# Reading the helical face of an ArpU family regulator

The surface covered by this binder is built almost entirely from helices. Aromatic and aliphatic side chains run across it, interspersed with glutamates, arginines and glutamines. It belongs to an ArpU family transcriptional regulator from Enterococcaceae, and the sequence used may be just one domain of the protein.

Target sequence: MSLFDISKYEIPSNEEVDMVLTKRNFEIFIGAYKSSREKIGQPRVPKVTQSYSLLPPSTAKGHSGEAERLLIQKEEDLAEFEALHQLFSKGFSVVAHPFKAEVTERRRQIFVLRYLQGLTVNEIMERAAVSKDIVTDESKEAMLQFSTELQLVVKKSESTPPVACHS

Starting design, a 70-residue minibinder: QSFAERYLTPEELAEYRRVVDENRTNPDIAEILYAQAQNPELSRRLRIAFLKAHYEALEHRNEIRAAAAQ

The binder's helix 4 lies along this face, from the target's F81 and H85, past F88, F92 and V112, to E105 and Q109. Its helix 1 covers the target's I40 and G41. All structures and binding outcomes here come from computer prediction, and none has been measured.

Each mutant carries one mutation in the binder and is compared with the running best, which at first is the starting design.

## Helix 4, from the target's F81 to E105

The first mutation is I48→L. The binder's I48 nestles against the target's F81, E82 and H85. Predicted binding goes down sharply. The mutant has no reliable placement on the target, so there are no new contacts to inspect. Leucine matches isoleucine in size but branches one carbon farther from the backbone, which suggests that shape matters here.

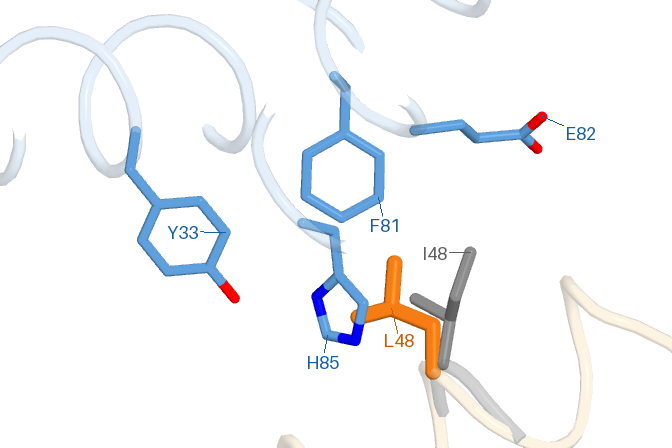
I48→L overlaid on the earlier pose near the target's Y33, F81, E82 and H85, with the old side chain gray, the new one orange and target residues blue. These views use one predicted model apiece and draw its polar contacts as dashes; the text goes by what most predictions agree on, which may be fewer bonds.

R61→T changes an arginine that rests against the target's E105 and Q109 and forms a salt bridge with E105. In the prediction, this mutant looks like a much worse binder than the running best. Threonine makes no lasting contact, the binder shifts, and helix 1 loses some of its packing on the target's I40, G41 and F81. A short, neutral side chain probably cannot replace arginine's reach and charge.

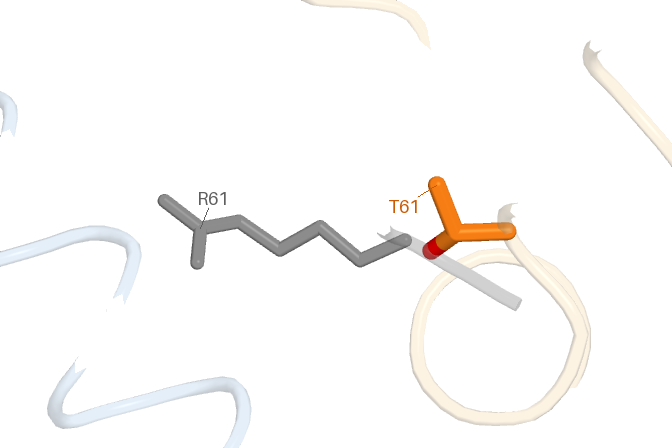
R61→T, with the old binder overlaid on the new pose and no target residue near enough to draw.

One turn along, the binder's R65 also forms a salt bridge with the target's E105, and R65→A cuts it back to a methyl group. The bottom line is far poorer predicted binding. No dependable pose emerges. Losing a positive charge near the glutamate is a plausible cause, though the mutation removes a long side chain as well.

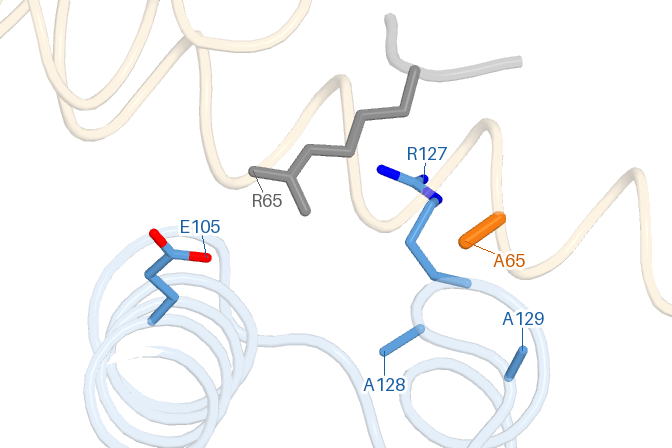
R65→A overlaid on the earlier pose, with the target's E105, R127, A128 and A129.

L58→H replaces a leucine that lies against the target's R108 and Q109, with a backbone hydrogen bond to Q109. Computed binding is far down against the running best, and the mutant's position on the target is uncertain. Leucine can lean on the nonpolar stems of long polar residues, a job that a flat, polar histidine ring may do badly.

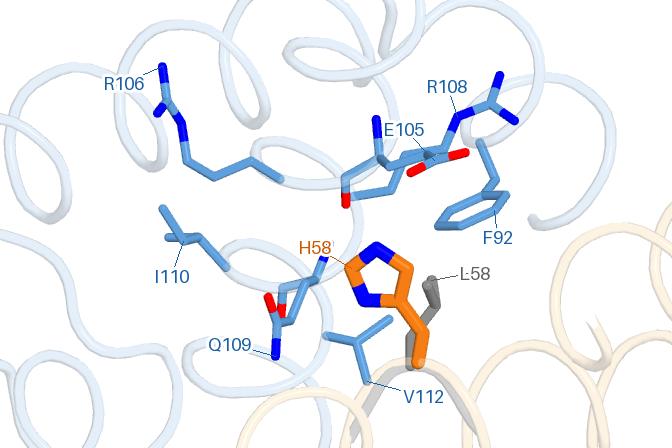
L58→H overlaid on the earlier pose, among target residues including F92, E105, R108, Q109 and V112.

I48→M returns to the isoleucine that touches the target's F81, E82 and H85. The predicted outcome is a large loss of affinity, again without a trustworthy pose. Methionine and leucine are both hydrophobic, so greasiness alone seems insufficient. The site may need isoleucine's compact branch next to the backbone.

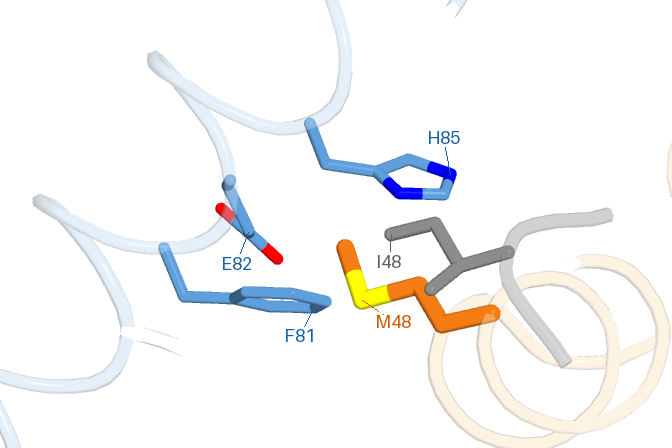
I48→M with the target's F81, E82 and H85.

R61→K keeps the positive charge of the arginine that pairs with the target's E105 and leans on E105 and Q109. The binder bearing it is predicted to stick worse than the running best, though the drop is smaller than with threonine. Lysine retains the salt bridge but loses the packing, and the binder shifts, again giving up some helix 1 contacts. Charge appears to do part of the work, with arginine's broad guanidinium group supplying the rest.

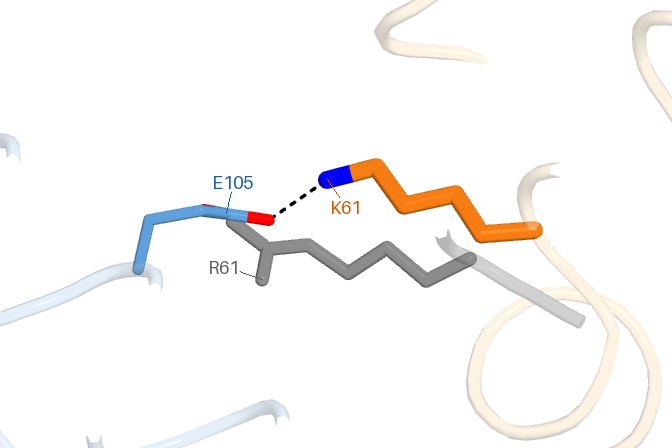
R61→K beside the target's E105, with the old binder overlaid on the new pose.

R65→K makes the same swap at the other arginine bridging to the target's E105. Predicted binding goes up, and this mutant becomes the running best. K65 has no persistent contact with the target, while the binder's L51 gains one with the target's F92. These contacts do not clearly explain the gain. Taken with the alanine mutant, it hints that a long, positive side chain helps here even without a fixed salt bridge.

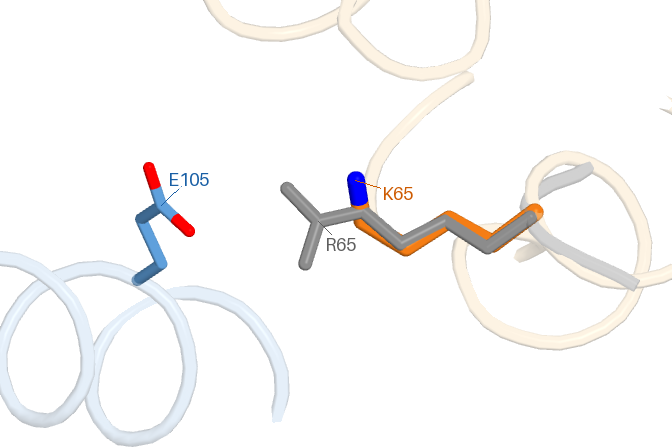
R65→K beside the target's E105.

## A binder loop and the aromatic contacts

With K65 in place, P27→I changes a proline in a binder loop that has no regular contact with the target. The mutant looks like a far worse binder in the prediction, and it cannot be placed reliably. Interface contacts offer no explanation. Proline restricts the backbone, so it may help the loop hold the binder's helices in position.

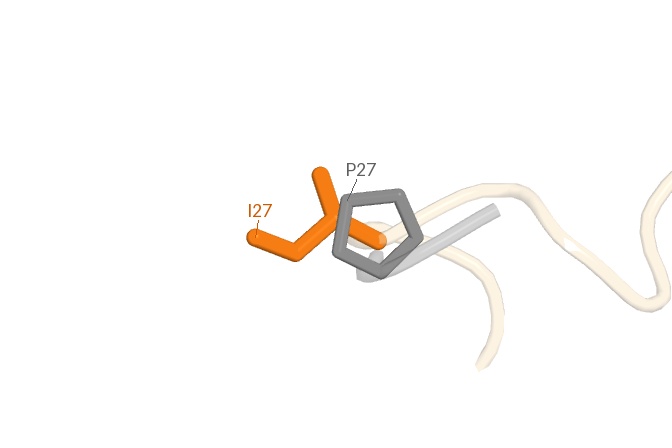
P27→I overlaid on the earlier pose, with no target residue within drawing distance.

Y55→F removes a hydroxyl group from helix 4. In the running best, Y55 hydrogen bonds to the target's Y33 and R37 and sits against R37, F88, V112 and L116. The result is improved predicted binding, so F55 joins K65 in the running best.

The phenylalanine gives up the hydrogen bonds and the R37 contact, keeps the target's F88, V112 and L116, and adds F92. Elsewhere, the binder's F3 picks up the target's R37, and the binder's E31 stops pressing against the like-charged E105. A likely reading is that the ring settles better into this hydrophobic pocket once it has no hydroxyl to satisfy.

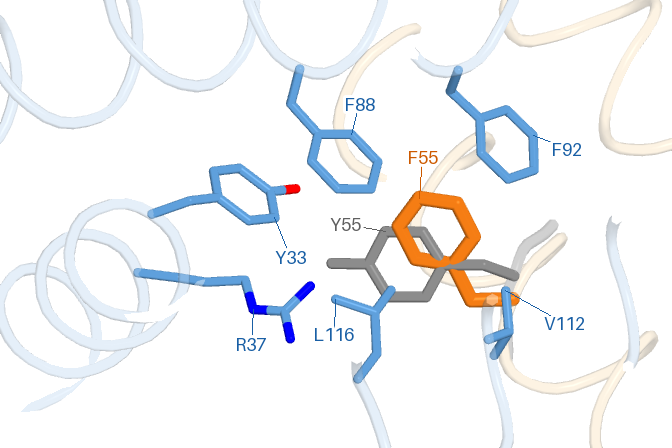
Y55→F with the target's Y33, R37, F88, F92, V112 and L116.

F3→M alters the helix 1 ring that now touches the target's R37, I40 and F81. Modelled binding falls far below the running best. Methionine only grazes R37, and the binder's I48 loses contact with the target's E82. A slim, flexible chain probably cannot span this patch as a broad ring does.

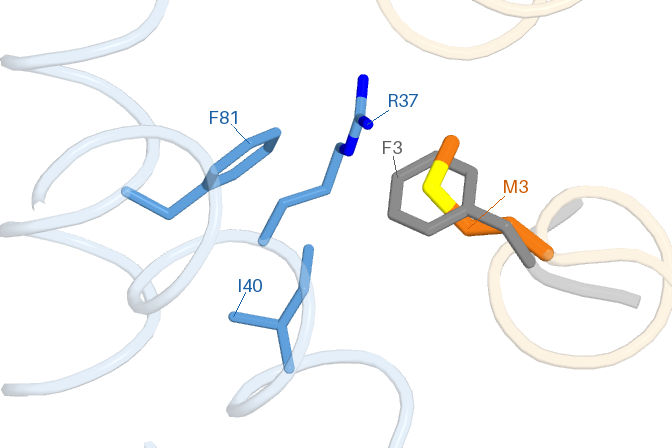
F3→M with the target's R37, I40 and F81.

## Along the binding face of helix 4

L58→K puts a charge in place of the leucine that now rests on the target's E105, R108 and Q109 and hydrogen bonds to Q109 through the backbone. A large loss of affinity is predicted, with no convincing pose. Lysine could in principle pair with E105, but it would also sit near the positive R108. Together with the histidine mutant, this suggests that the position needs a nonpolar side chain despite its polar neighbors.

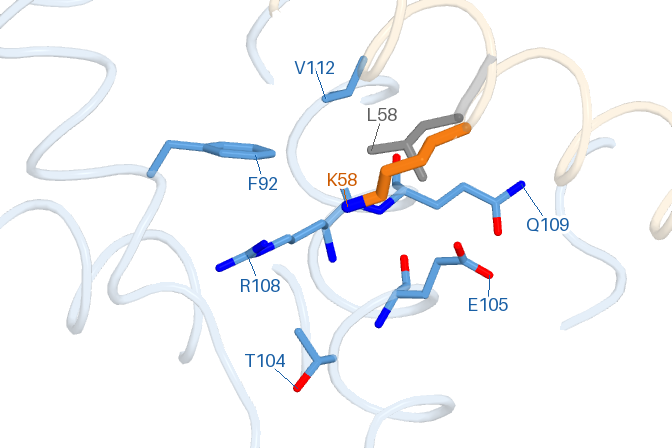
L58→K overlaid on the earlier pose, among target residues including F92, E105, R108, Q109 and V112.

K65→R restores the original arginine where lysine now only brushes the target's E105. This binder is expected to stick about as well as the running best, which keeps K65. The salt bridge returns and the binder's E59 gains a hydrogen bond to the target's Q117, but the binder's Y7 loses its contacts with F81 and E82 on the target. These changes may offset one another. Lysine's earlier advantage is not evident with F55 present, so it seems to depend on the rest of the design.

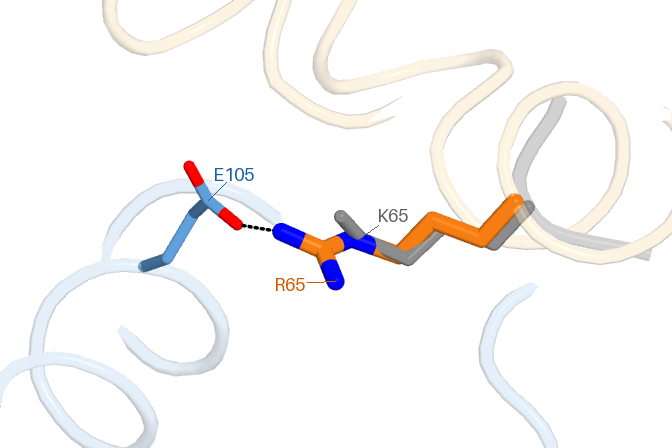
K65→R beside the target's E105.

F55→L takes away the ring seated among the target's F88, F92, V112 and L116. Predicted binding drops steeply. The binder adopts a different pose, with leucine against the target's Y33 and R37. Since both tyrosine and phenylalanine reach the pocket, it probably takes an aromatic ring's size and flatness to anchor the helix there.

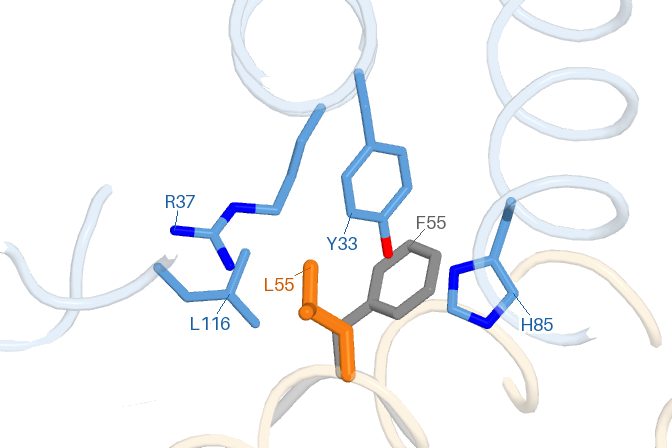
F55→L with the target's Y33, R37, H85 and L116, the old binder overlaid on the new pose.

L51→I rearranges the branching of a leucine that contacts the target's H85, S89 and F92. This mutant looks like a much weaker binder in the prediction. Isoleucine keeps H85 but trades S89 and F92 for F81, and the binder's F3 and R6 lose contacts too. Leucine's more distant branch may be what reaches toward F92. Positions 48 and 51 are about one turn apart, yet they favor opposite isomers.

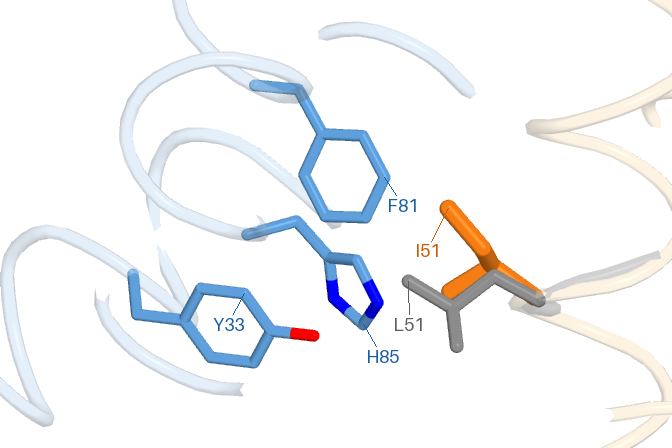
L51→I with the target's Y33, F81 and H85, the old binder overlaid on the new pose.

E59→D shortens a glutamate that lies along the target's V112, L113 and Q117, with a backbone hydrogen bond to R127. Predicted binding comes out far poorer, and the placement is unreliable. The charge is unchanged, so length is the likely issue. Aspartate offers less carbon for packing and is also less comfortable in a helix.

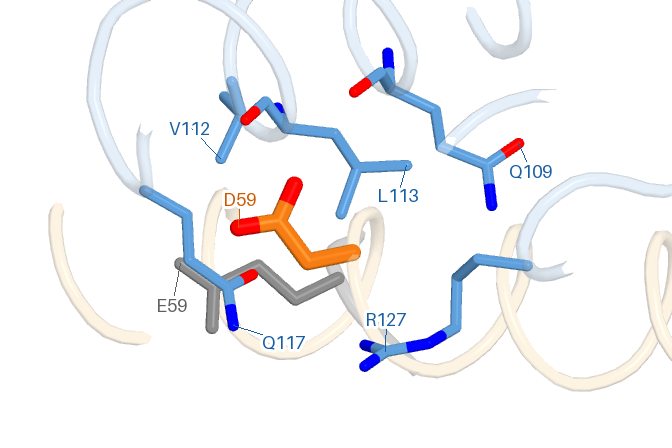
E59→D overlaid on the earlier pose, with the target's Q109, V112, L113, Q117 and R127.

R44→L replaces an arginine that formed a salt bridge with the target's E82 in the starting design but makes only glancing contact in the running best. Computed binding is far down, and no well-defined pose is found. So faint a contact hardly explains the size of the loss. The arginine may offer longer-range attraction to E82, or support the binder's own fold.

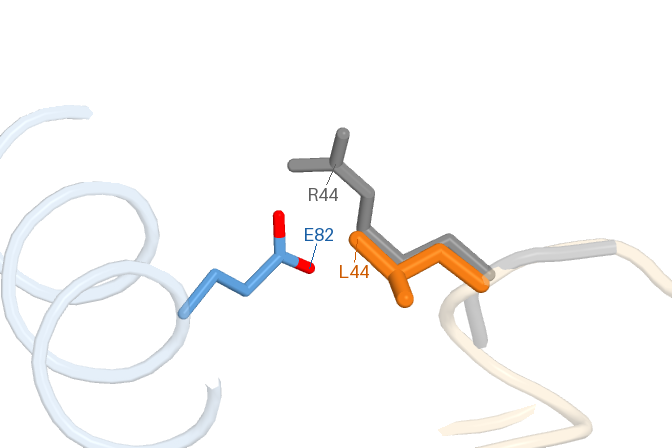
R44→L overlaid on the earlier pose beside the target's E82.

## Helix 1, over the target's I40 and G41

Y7→F removes the hydroxyl from a tyrosine that touches the target's I40, L78 and F81 and hydrogen bonds to E82. The prediction is essentially no change in affinity, and the running best keeps Y7. Phenylalanine holds on to I40 and F81 while losing L78 and the hydrogen bond. The ring seems to do most of the work, perhaps because water can satisfy the glutamate equally well.

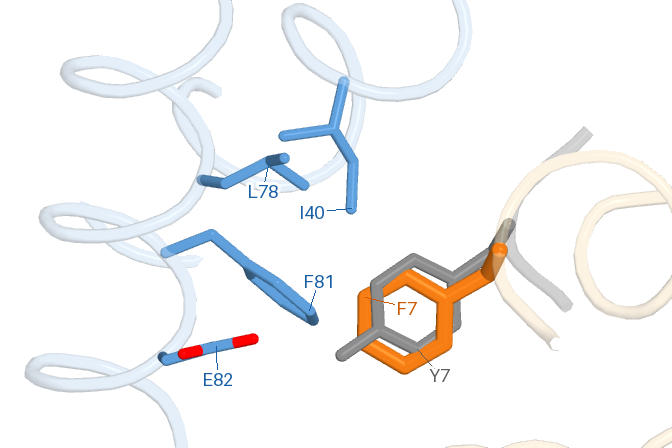
Y7→F with the target's I40, L78, F81 and E82.

R6→L changes an arginine that covers the target's G41 and hydrogen bonds to its backbone. The binder bearing it is predicted to stick about as well as the running best, so R6 stays. Leucine still covers G41 without the hydrogen bond, which suggests that simple contact is enough here.

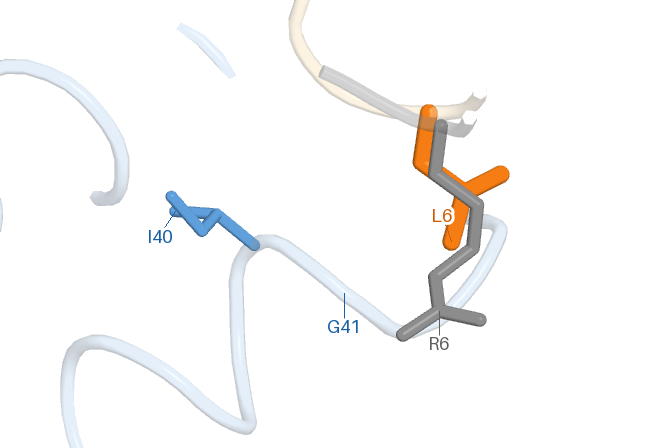
R6→L with the target's I40 and G41.

## The whole interface

The best design overall carries R65→K and Y55→F. It is predicted to bind far better than the starting design, and its interface is modelled with confidence.

Final design: QSFAERYLTPEELAEYRRVVDENRTNPDIAEILYAQAQNPELSRRLRIAFLKAHFEALEHRNEIKAAAAQ

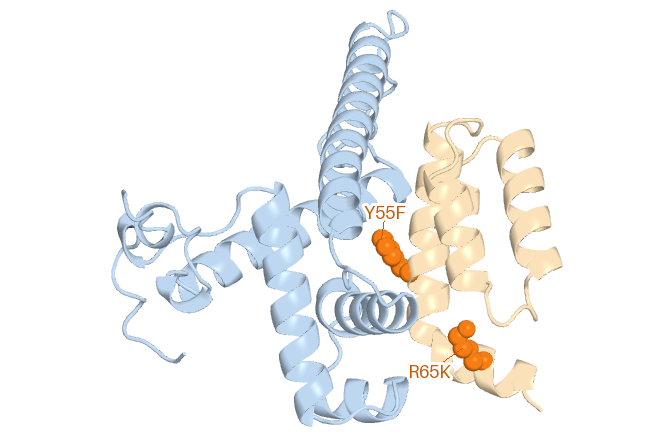
The final complex, with the target pale blue, the binder pale orange and the side chains that differ from the start as orange spheres.

## What this target wants

The predictions favor a closely fitted helix 4, centered on phenylalanine at binder position 55 in the target's F88, F92, V112 and L116 pocket. Around it, they favor isoleucine at 48 against F81 and H85, leucine at 51 reaching F92, leucine at 58 against R108 and Q109, and glutamate at 59 along V112 and L113.

Near the target's E105, they favor arginine at binder position 61 and either lysine or arginine at 65. On helix 1, they favor phenylalanine at 3, while position 7 accepts tyrosine or phenylalanine and position 6 accepts arginine or leucine.

The changes to avoid, on these predictions, are losing the ring at 3 or 55, putting a polar residue at 58, shortening 59, and removing the positive side chain at 44, 61 or 65. The binder's P27 is worth keeping despite its lack of steady contact. Even swaps between leucine and isoleucine at 48 and 51 carry a large predicted cost.